# Tuning an antibody Fv against a dynein light chain

The target is a dynein light chain from Pentapetalae: MEKKKKGHLSEKEKPVMQDDRIHQRSKGRTQDQSPKEELLRLAATAVSCNIRLRSSDMPVHMQERALRCTRSFLDSSSPNLRPNNTHLARALKKEFDSVYGPAWHCVVGKSFGSFVTHSPGGFLYFSLDSLSVLLFQTVVQLVTEPTRS

The starting Fv, numbered sequentially along each chain: VH: EVQLQESGPSLVKPSQTLSLTCSVTGDSIEFEDWSWIRKFPGNKLEYMGYIETEDLTVYHPSLKSRISITRDTSKNQHYLQLSSVTTEDTATYYCANIFRGYWGEGTLVTVSA VL: DIVLTQSPATLSVTPGDSVSLSCRASQSILNFLHWYQQKSHESPRLLIKYASQSLSGIPSRFSGSGSGTDFTLSINSVETEDFGMYFCQQTKSTPFTFGGGTKLEIK

Modelled complex:
């Protein structure tokens, strides 16, 4: 059950993933499929990726993919170089376009205000360390010009 | 191009463990989610579960007590084990990446005394 | 679990007819609905993803529509190779589920 993004983007989110069961999840990753257990699975993934979920309107398995992709991208970066925000944004957009179909958009930065219109189920906002990541989907339809001889 | 091939026994006795292997070529399994699906007689499809890139598994609740999905990235294979089988587990078993549309050819497994 | 109900169970048509297959979800699945074709002795083939997105290599006569709980697969001018089973599948929530299928057969 997800809420509309407008209120979540304009407000601070508190982490609610701090309970004893979350700290034990790294060893036993098998979970039930009830709605509560989907949320616990997501929380465990967020902890393992060192990511704070801020706001979402997205199926849990898609949120998990975004978090894993972000963690993998950052882990593959040189430890002595700043993460390239544009390369992370491109990687997330490319992965999501490839797996879930276009059109995904991604913004990565330390601090930004945002307000977007998105497809239902196509919105995720999260942070890790000093970075914020906004990932959302819209419907894009190419305009085909009439052919004239 | 990505290809998937199931292998394993076609006949299993009741109470035994069904073990299947999915061999993947054309892509590394390390960075993808890999699924098992089965089709019962009568054309009923059941999504059994998947394993993701950090070895988190998600299983159908009705199977949770007897299913195990694992992987070996060095062999580019993932595996299904289903314990305590009965004749109701007779089905064609597929491995797949459902999000990219890759499916194996399927393997019929019959559970019979 | 989200139940997907496909109708009709069987649809008998002549090649050249245009048809629509229905899939209804027990709760909203937004656009997280996919269509598969499965012919005898073959693996399922993904035709349409996310309700209406076309796929490379799938003939343009296949199209999908709908959102929420009501979804339709349309086949314009059925060809002889189109006969077989059609399944819908949802990926909104785990466990992912399939519909019971529609058999498209020659009249």
């Amino acid at each position: 059950m997800e809420k509309k993004k407008k209120g979540h983007l304009s407000e601070k989110e508190k982490p609610v993933m701090q309970d004893d069961r979350i700290h034990q999840r790294s060893k036993g990753r098998t979970q039930d499929q009830s709605p509560k257990e989907e949320l616990l699975r997501l929380a465990a993934t967020a902890v393992s990726c060192n990511i704070r979920l801020r706001s979402s309107d997205m199926p849990v398995h898609m949120q998990e993919r975004a978090l894993r992709c972000t963690r993998s991208f950052l882990d593959s970066s040189s430890p002595n170089l700043r993460p390239n925000n544009t390369h992370l944004a491109r990687a997330l957009k490319k992965e999501f376009d490839s797996v879930y179909g276009p059109a995904w958009h991604c913004v990565v930065g330390k601090s930004f205000g945002s307000f977007v219109t998105h497809s239902p189920g196509g919105f995720l906002y999260f942070s890790l360390d000093s970075l914020s990541v906004l990932l959302f989907q819209t419907v894009v339809q190419l305009v085909t010009e009439p052919t004239r001889s | 191009e990505v290809q998937l091939q199931e292998s394993g026994p076609s006949l299993v006795k009741p109470s035994q463990t069904l073990s299947l292997t999915c061999s993947v070529t054309g892509d590394s399994i390390e960075f993808e989610d890999w699924s098992w699906i089965r089709k019962f007689p009568g054309n009923k499809l059941e999504y059994m579960g998947y394993i993701e890139t950090e070895d988190l598994t998600v299983y159908h609740p009705s199977l949770k007590s007897r299913i195990s999905i694992t992987r070996d990235t060095s062999k580019n294979q993932h595996y299904l084990q289903l314990s305590s089988v009965t004749t109701e587990d007779t089905a064609t078993y597929y491995c797949a990446n459902i999000f990219r549309g890759y499916w194996g050819e399927g393997t019929l497994v019959t559970v019979s005394a | 679990d989200i139940v997907l109900t496909q109708s009709p169970a069987t649809l008998s048509v002549t090649p050249g007819d245009s048809v629509s297959l229905s899939c209804r979800a027990s709760q909203s699945i937004l656009n997280f609905l996919h269509w598969y074709q499965q012919k005898s002795h073959e693996s399922p083939r993904l035709l349409i993803k996310y309700a209406s997105q076309s796929l490379s290599g799938i003939p343009s006569r296949f199209s999908g529509s709908g959102s929420g709980t009501d979804f339709t697969l349309s086949i314009n001018s059925v060809e002889t190779e189109d006969f077989g089973m059609y399944f819908c599948q949802q990926t909104k929530s785990t466990p992912f589920t399939f519909g019971g299928g529609t058999k498209l057969e020659i009249k």

All structures and binding outcomes here are computed predictions, with no affinity measurements behind them.

## The light-chain loops and their neighbors

Round 1 makes light-chain Q53→I/S93→K. Q53 has no lasting partner, and S93 only grazes target E38. Predicted binding is much weaker, so the starting Fv remains the working design. The variant cannot be placed reliably, and such slight original contacts don't explain why.

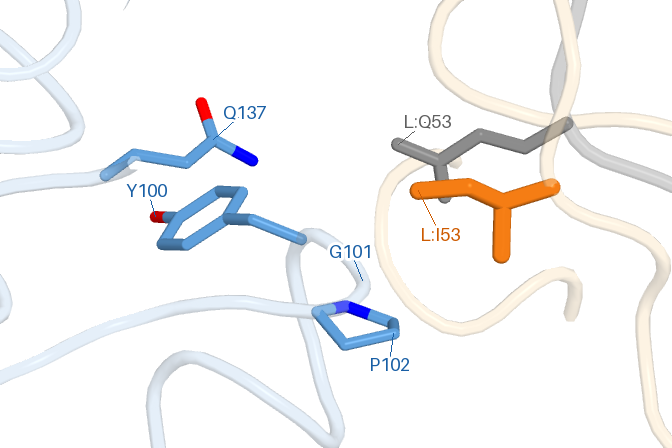
Light-chain Q53→I near target Y100, G101 and P102, with the old side chain gray, the new one orange and target residues blue. The close-ups each come from a single predicted structure, whose polar contacts are dashed; the text follows the consensus of the predictions, so the two can differ.

Round 2 tries light-chain F32→R, replacing a ring that rests against target P59, M62 and G121. This is predicted to destabilize the complex severely, and no dependable binding mode emerges. That largely nonpolar patch probably suits a flat hydrophobic ring better than a flexible, charged side chain.

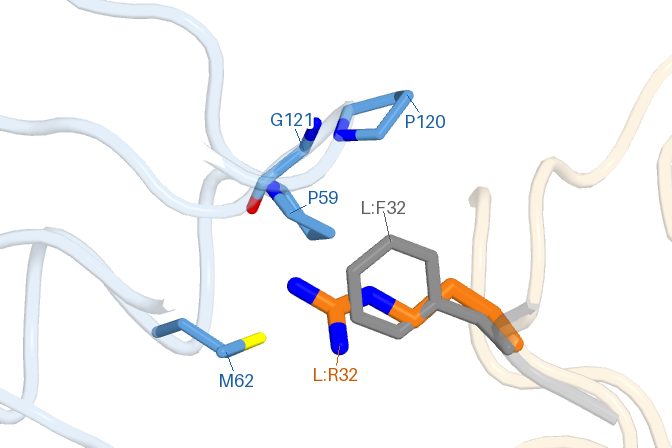
Light-chain F32→R, overlaid on the earlier pose beside target P59, M62, P120 and G121.

In round 3, light-chain F96→L changes the residue lying against target H61. The modelled interaction gets weaker. Leucine only brushes the histidine, and the Fv repositions, gaining a backbone hydrogen bond between light-chain T91 and target H61. Hydrophobicity alone apparently cannot replace a broad aromatic face.

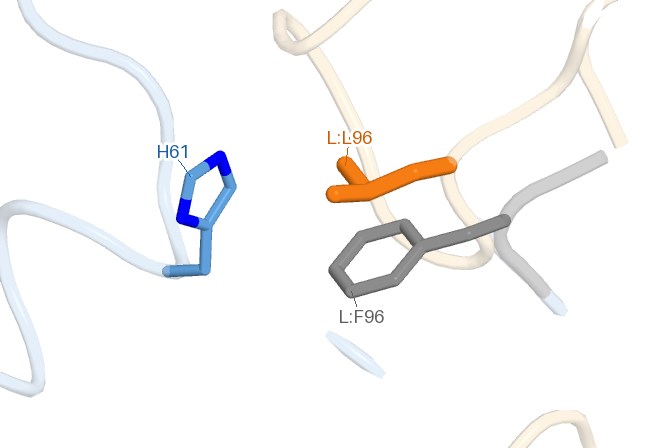
Light-chain F96→L beside target H61.

Round 4 combines heavy-chain Y50→N/light-chain F96→V. Both original rings meet target H61, the tyrosine only lightly. The pair is predicted to impair binding badly, leaving the complex poorly defined. Stripping two aromatics from around the histidine is a plausible cause, though their shares cannot be separated.

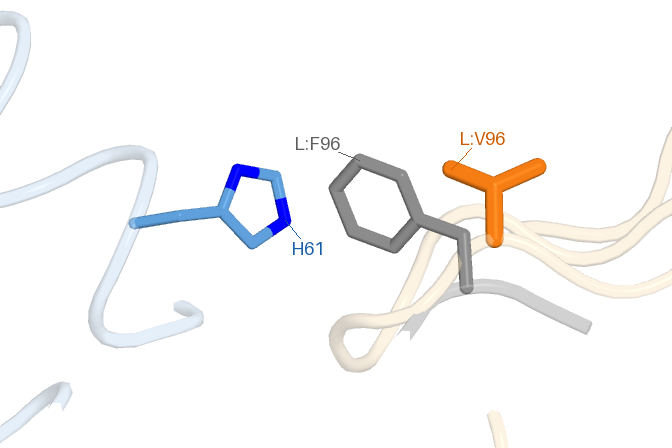
Light-chain F96→V beside target H61.

## Both chains around the rim

Round 5 brings heavy-chain L56→K/light-chain L30→R. L56 makes no consistent contact, while L30 skims target P120 and G121. Predicted binding is far weaker, with no trustworthy placement. Added positive charge may be unwelcome, particularly at heavy-chain 56, which lies near several target arginines.

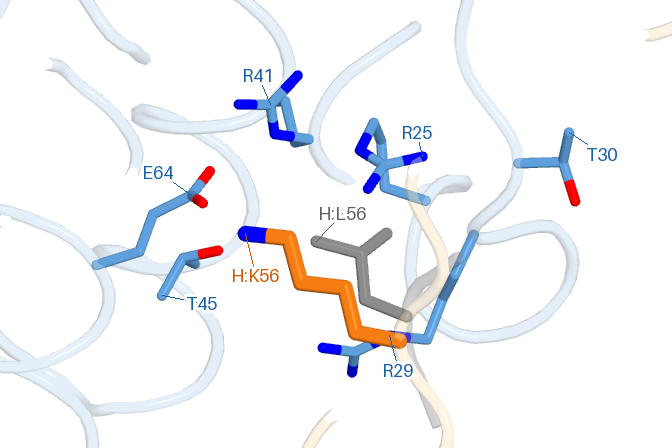
Heavy-chain L56→K, overlaid on the earlier pose near target R25, R29, R41 and E64.

Round 6 tests heavy-chain D33→N/light-chain P95→K. D33 forms a salt bridge with target R65, and P95 has no regular partner. Together they are predicted to diminish binding sharply, and the new contacts are uncertain. Asparagine lacks the charge for that bridge, while losing proline could loosen the loop carrying light-chain F96.

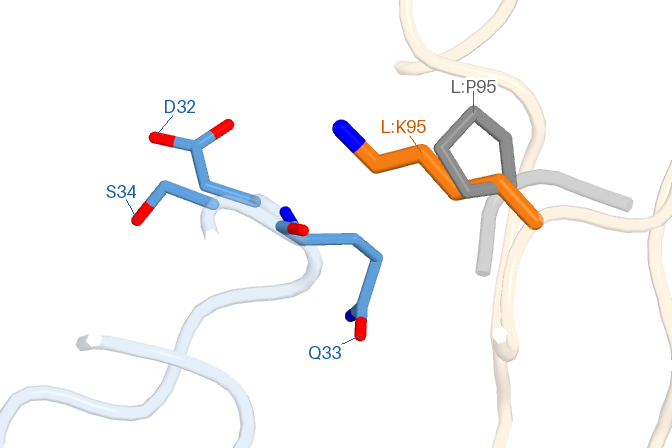
Light-chain P95→K near target D32, Q33 and S34.

Round 7 introduces heavy-chain D55→Y/light-chain Q53→M, at two positions without a persistent hold on the target. The modelled interaction gets stronger, and this becomes the working design. Y55 now just reaches target R68, and M53 brushes target G101 and P102. Either may help by covering a little more surface at the edge.

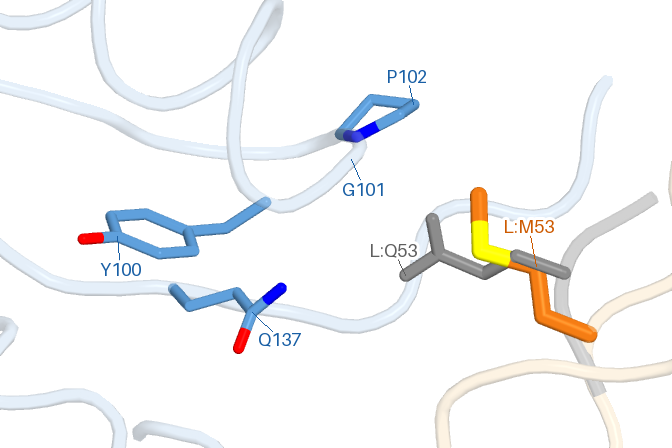
Light-chain Q53→M near target Y100, G101 and P102.

Round 8 makes light-chain T91→D, where threonine lightly contacts target P59 and H61. The edit is predicted to destabilize the complex greatly. No clear arrangement emerges, but a carboxylate in this sheltered spot would probably shed water without finding an adequate partner.

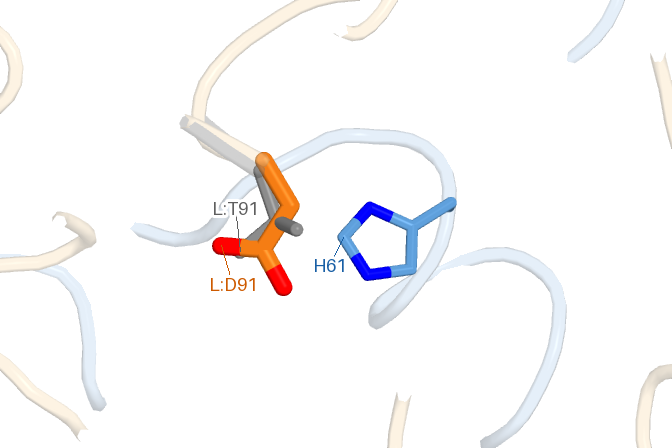
Light-chain T91→D, overlaid on the earlier pose beside target H61.

## The target's R65 and R68 helix

Round 9 tries heavy-chain E52→F. The glutamate, initially paired with target R68, bridges to target R65 in the working design. The swap is predicted to improve binding and is carried forward. F52 lies against both arginines, and heavy-chain Y55 gains a backbone hydrogen bond with target R68. Arginine's flat head and long stem suit aromatic packing, which may outweigh the lost salt bridge.

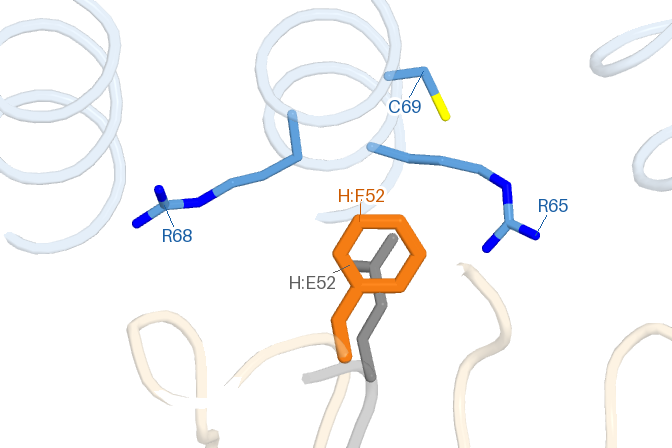
Heavy-chain E52→F beside target R65, R68 and C69.

Round 10 pairs heavy-chain D33→A/light-chain K49→G. D33 still bridges to target R65, and K49, a framework residue, grazes target S98 and V99. The modelled interaction gets much weaker, with no credible docking arrangement. Losing the bridge is again a suspect, although glycine could also unsettle the framework.

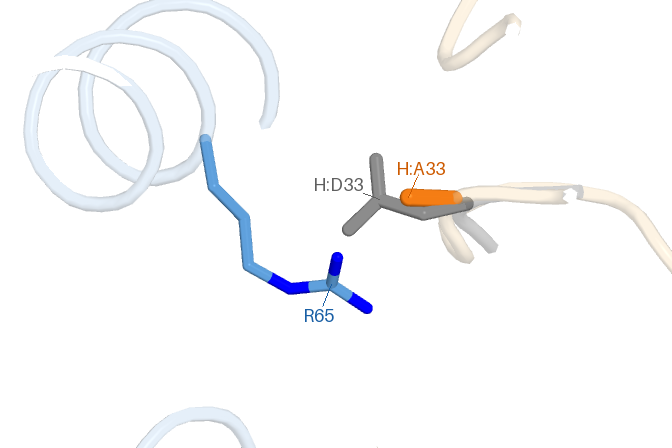
Heavy-chain D33→A, overlaid on the earlier pose beside target R65.

Round 11 reverses two charges with heavy-chain E32→R/light-chain K92→E. At this stage E32 also forms a salt bridge with target R65, while K92 skims target P59. Predicted binding is far weaker, and the geometry is unresolved. Facing one arginine with another likely turns attraction into repulsion, though the light-chain edit may contribute.

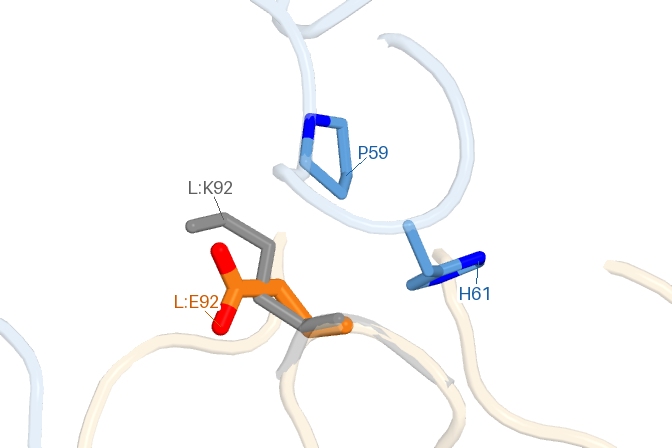
Light-chain K92→E near target P59 and H61.

## CDR-L3 and the surrounding loops

In round 12, light-chain T94→L replaces a threonine that hydrogen-bonds to target E38 and R41 and also has a backbone bond with E38. This is predicted to impair binding severely. Leucine hardly reaches E38, the Fv moves, and heavy-chain Y55 loses its bond with target R68. New heavy-chain contacts (Y50 to target E64, L56 to target T45, R100 to target E95) don't compensate, suggesting that threonine's small, polar side chain anchors this end.

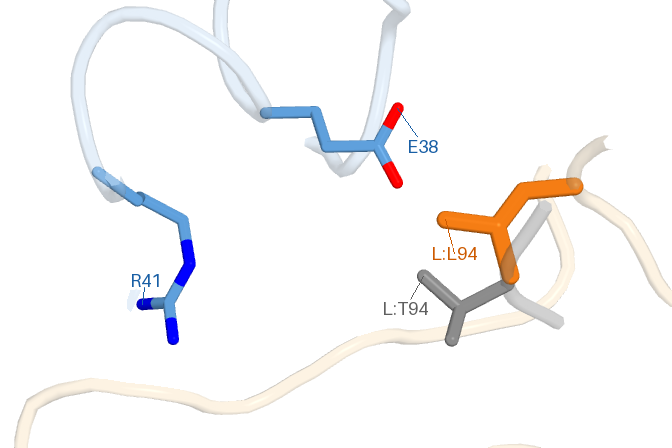
Light-chain T94→L beside target E38 and R41.

Round 13 makes heavy-chain D33→G/T53→I. D33 pairs with target R65, and T53 sits just within reach of target R68. The edits are predicted to diminish binding greatly, leaving no reliable contacts to inspect. Every variant lacking D33 has fared badly, which implicates its charge, but each carries a second edit.

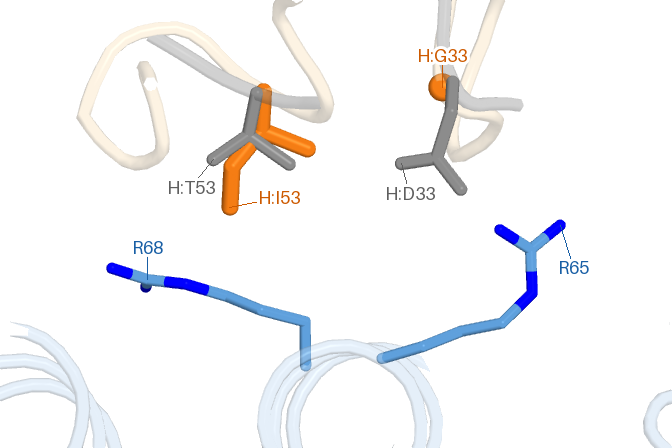
Heavy-chain D33→G/T53→I, overlaid on the earlier pose beside target R65 and R68.

Round 14 tests heavy-chain F31→V, at a CDR-H1 residue linked to target R65 by a backbone hydrogen bond. It is predicted to stabilize the complex and joins the working design. Valine has no lasting target partner, and light-chain M53 loses its contact with target G101. The contacts don't explain this gain.

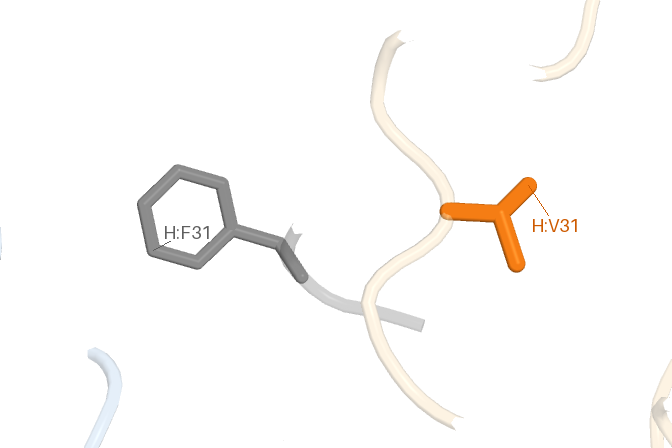
Heavy-chain F31→V, with the old binder overlaid on the new pose and no target residue close enough to draw.

Round 15 tries light-chain T94→N. The threonine nestles against target E38 and still hydrogen-bonds to both it and target R41. Predicted binding is weaker. Asparagine keeps the packing and backbone bond with E38 but loses the other hydrogen bonds. The Fv resettles, pairing heavy-chain R100 with target E95 and returning light-chain M53 to target G101. Polarity alone seems insufficient, so the placement of threonine's hydroxyl probably matters.

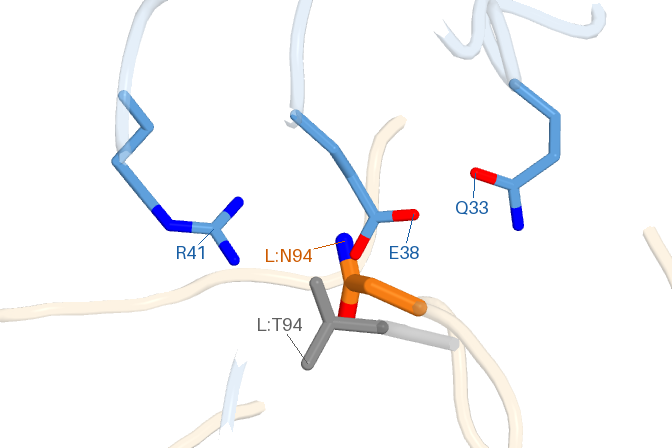
Light-chain T94→N near target Q33, E38 and R41.

Round 16 makes light-chain S28→T, at a CDR-L1 position with no sustained target contact. Predicted binding is essentially unchanged, and the working design keeps serine. Threonine finds no partner either, so its extra methyl presumably stays outside the interface.

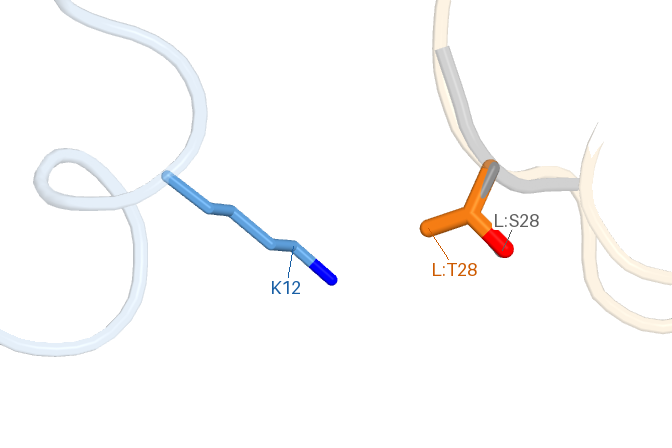
Light-chain S28→T near target K12, with the old binder overlaid on the new pose.

Round 17 introduces light-chain F96→K, replacing the ring set against target H61. The modelled interaction gets far weaker, and the Fv has no well-defined position. Alongside the leucine and valine variants, this suggests that the histidine needs an aromatic neighbor, and burying a charge may add to the cost.

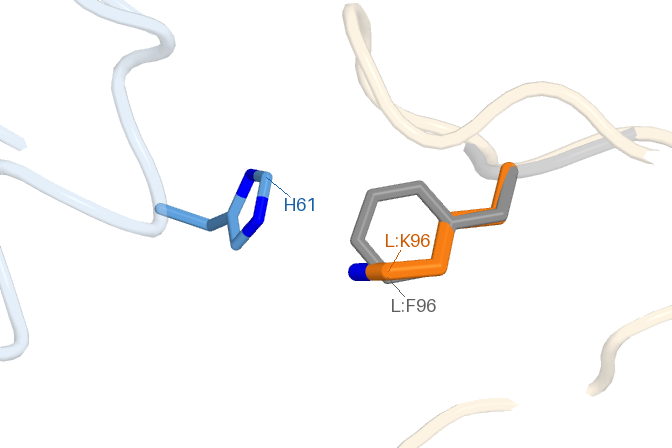
Light-chain F96→K, overlaid on the earlier pose beside target H61.

## The interface as a whole

The best design carries heavy-chain F31→V/E52→F/D55→Y and light-chain Q53→M, and its predicted binding is much stronger than that of the starting Fv.

Its sequence: VH: EVQLQESGPSLVKPSQTLSLTCSVTGDSIEVEDWSWIRKFPGNKLEYMGYIFTEYLTVYHPSLKSRISITRDTSKNQHYLQLSSVTTEDTATYYCANIFRGYWGEGTLVTVSA VL: DIVLTQSPATLSVTPGDSVSLSCRASQSILNFLHWYQQKSHESPRLLIKYASMSLSGIPSRFSGSGSGTDFTLSINSVETEDFGMYFCQQTKSTPFTFGGGTKLEIK

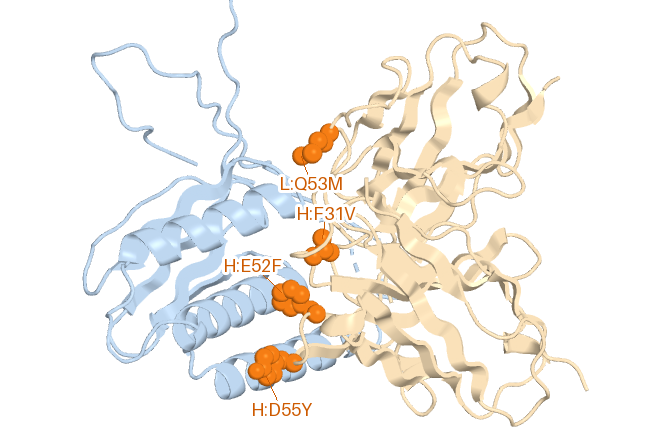
The whole final complex, with the target pale blue, the binder pale orange and side chains that differ from the start as orange spheres.

Around target R65 and R68, the predictions favor a mix of acids and aromatics. Heavy-chain D33 supplies a salt bridge, with E32 probably worth keeping too, while F52 and Y55 lie along the arginines. The benefit of Y55 is never separated from that of light-chain M53. Valine is preferred to phenylalanine at heavy-chain 31, for unclear reasons.

Across the middle, they favor rings: light-chain F96 against target H61, and light-chain F32 against target P59, M62 and G121. Heavy-chain F99 covers target H61, V99 and Y100, light-chain Y50 meets target Y100, and heavy-chain R100 hydrogen-bonds to target S98, although no round tests these three.

At target E38 and R41, they favor light-chain T94 over both leucine and asparagine. Aliphatic residues complete the rim, with heavy-chain L56 and V58 against target R41 and light-chain L30 against target P120.

The predictions argue against shrinking the central rings, removing the acid at heavy-chain 33, or placing new charges on the nonpolar patch, beside target H61 or, if positive, near the target's arginines.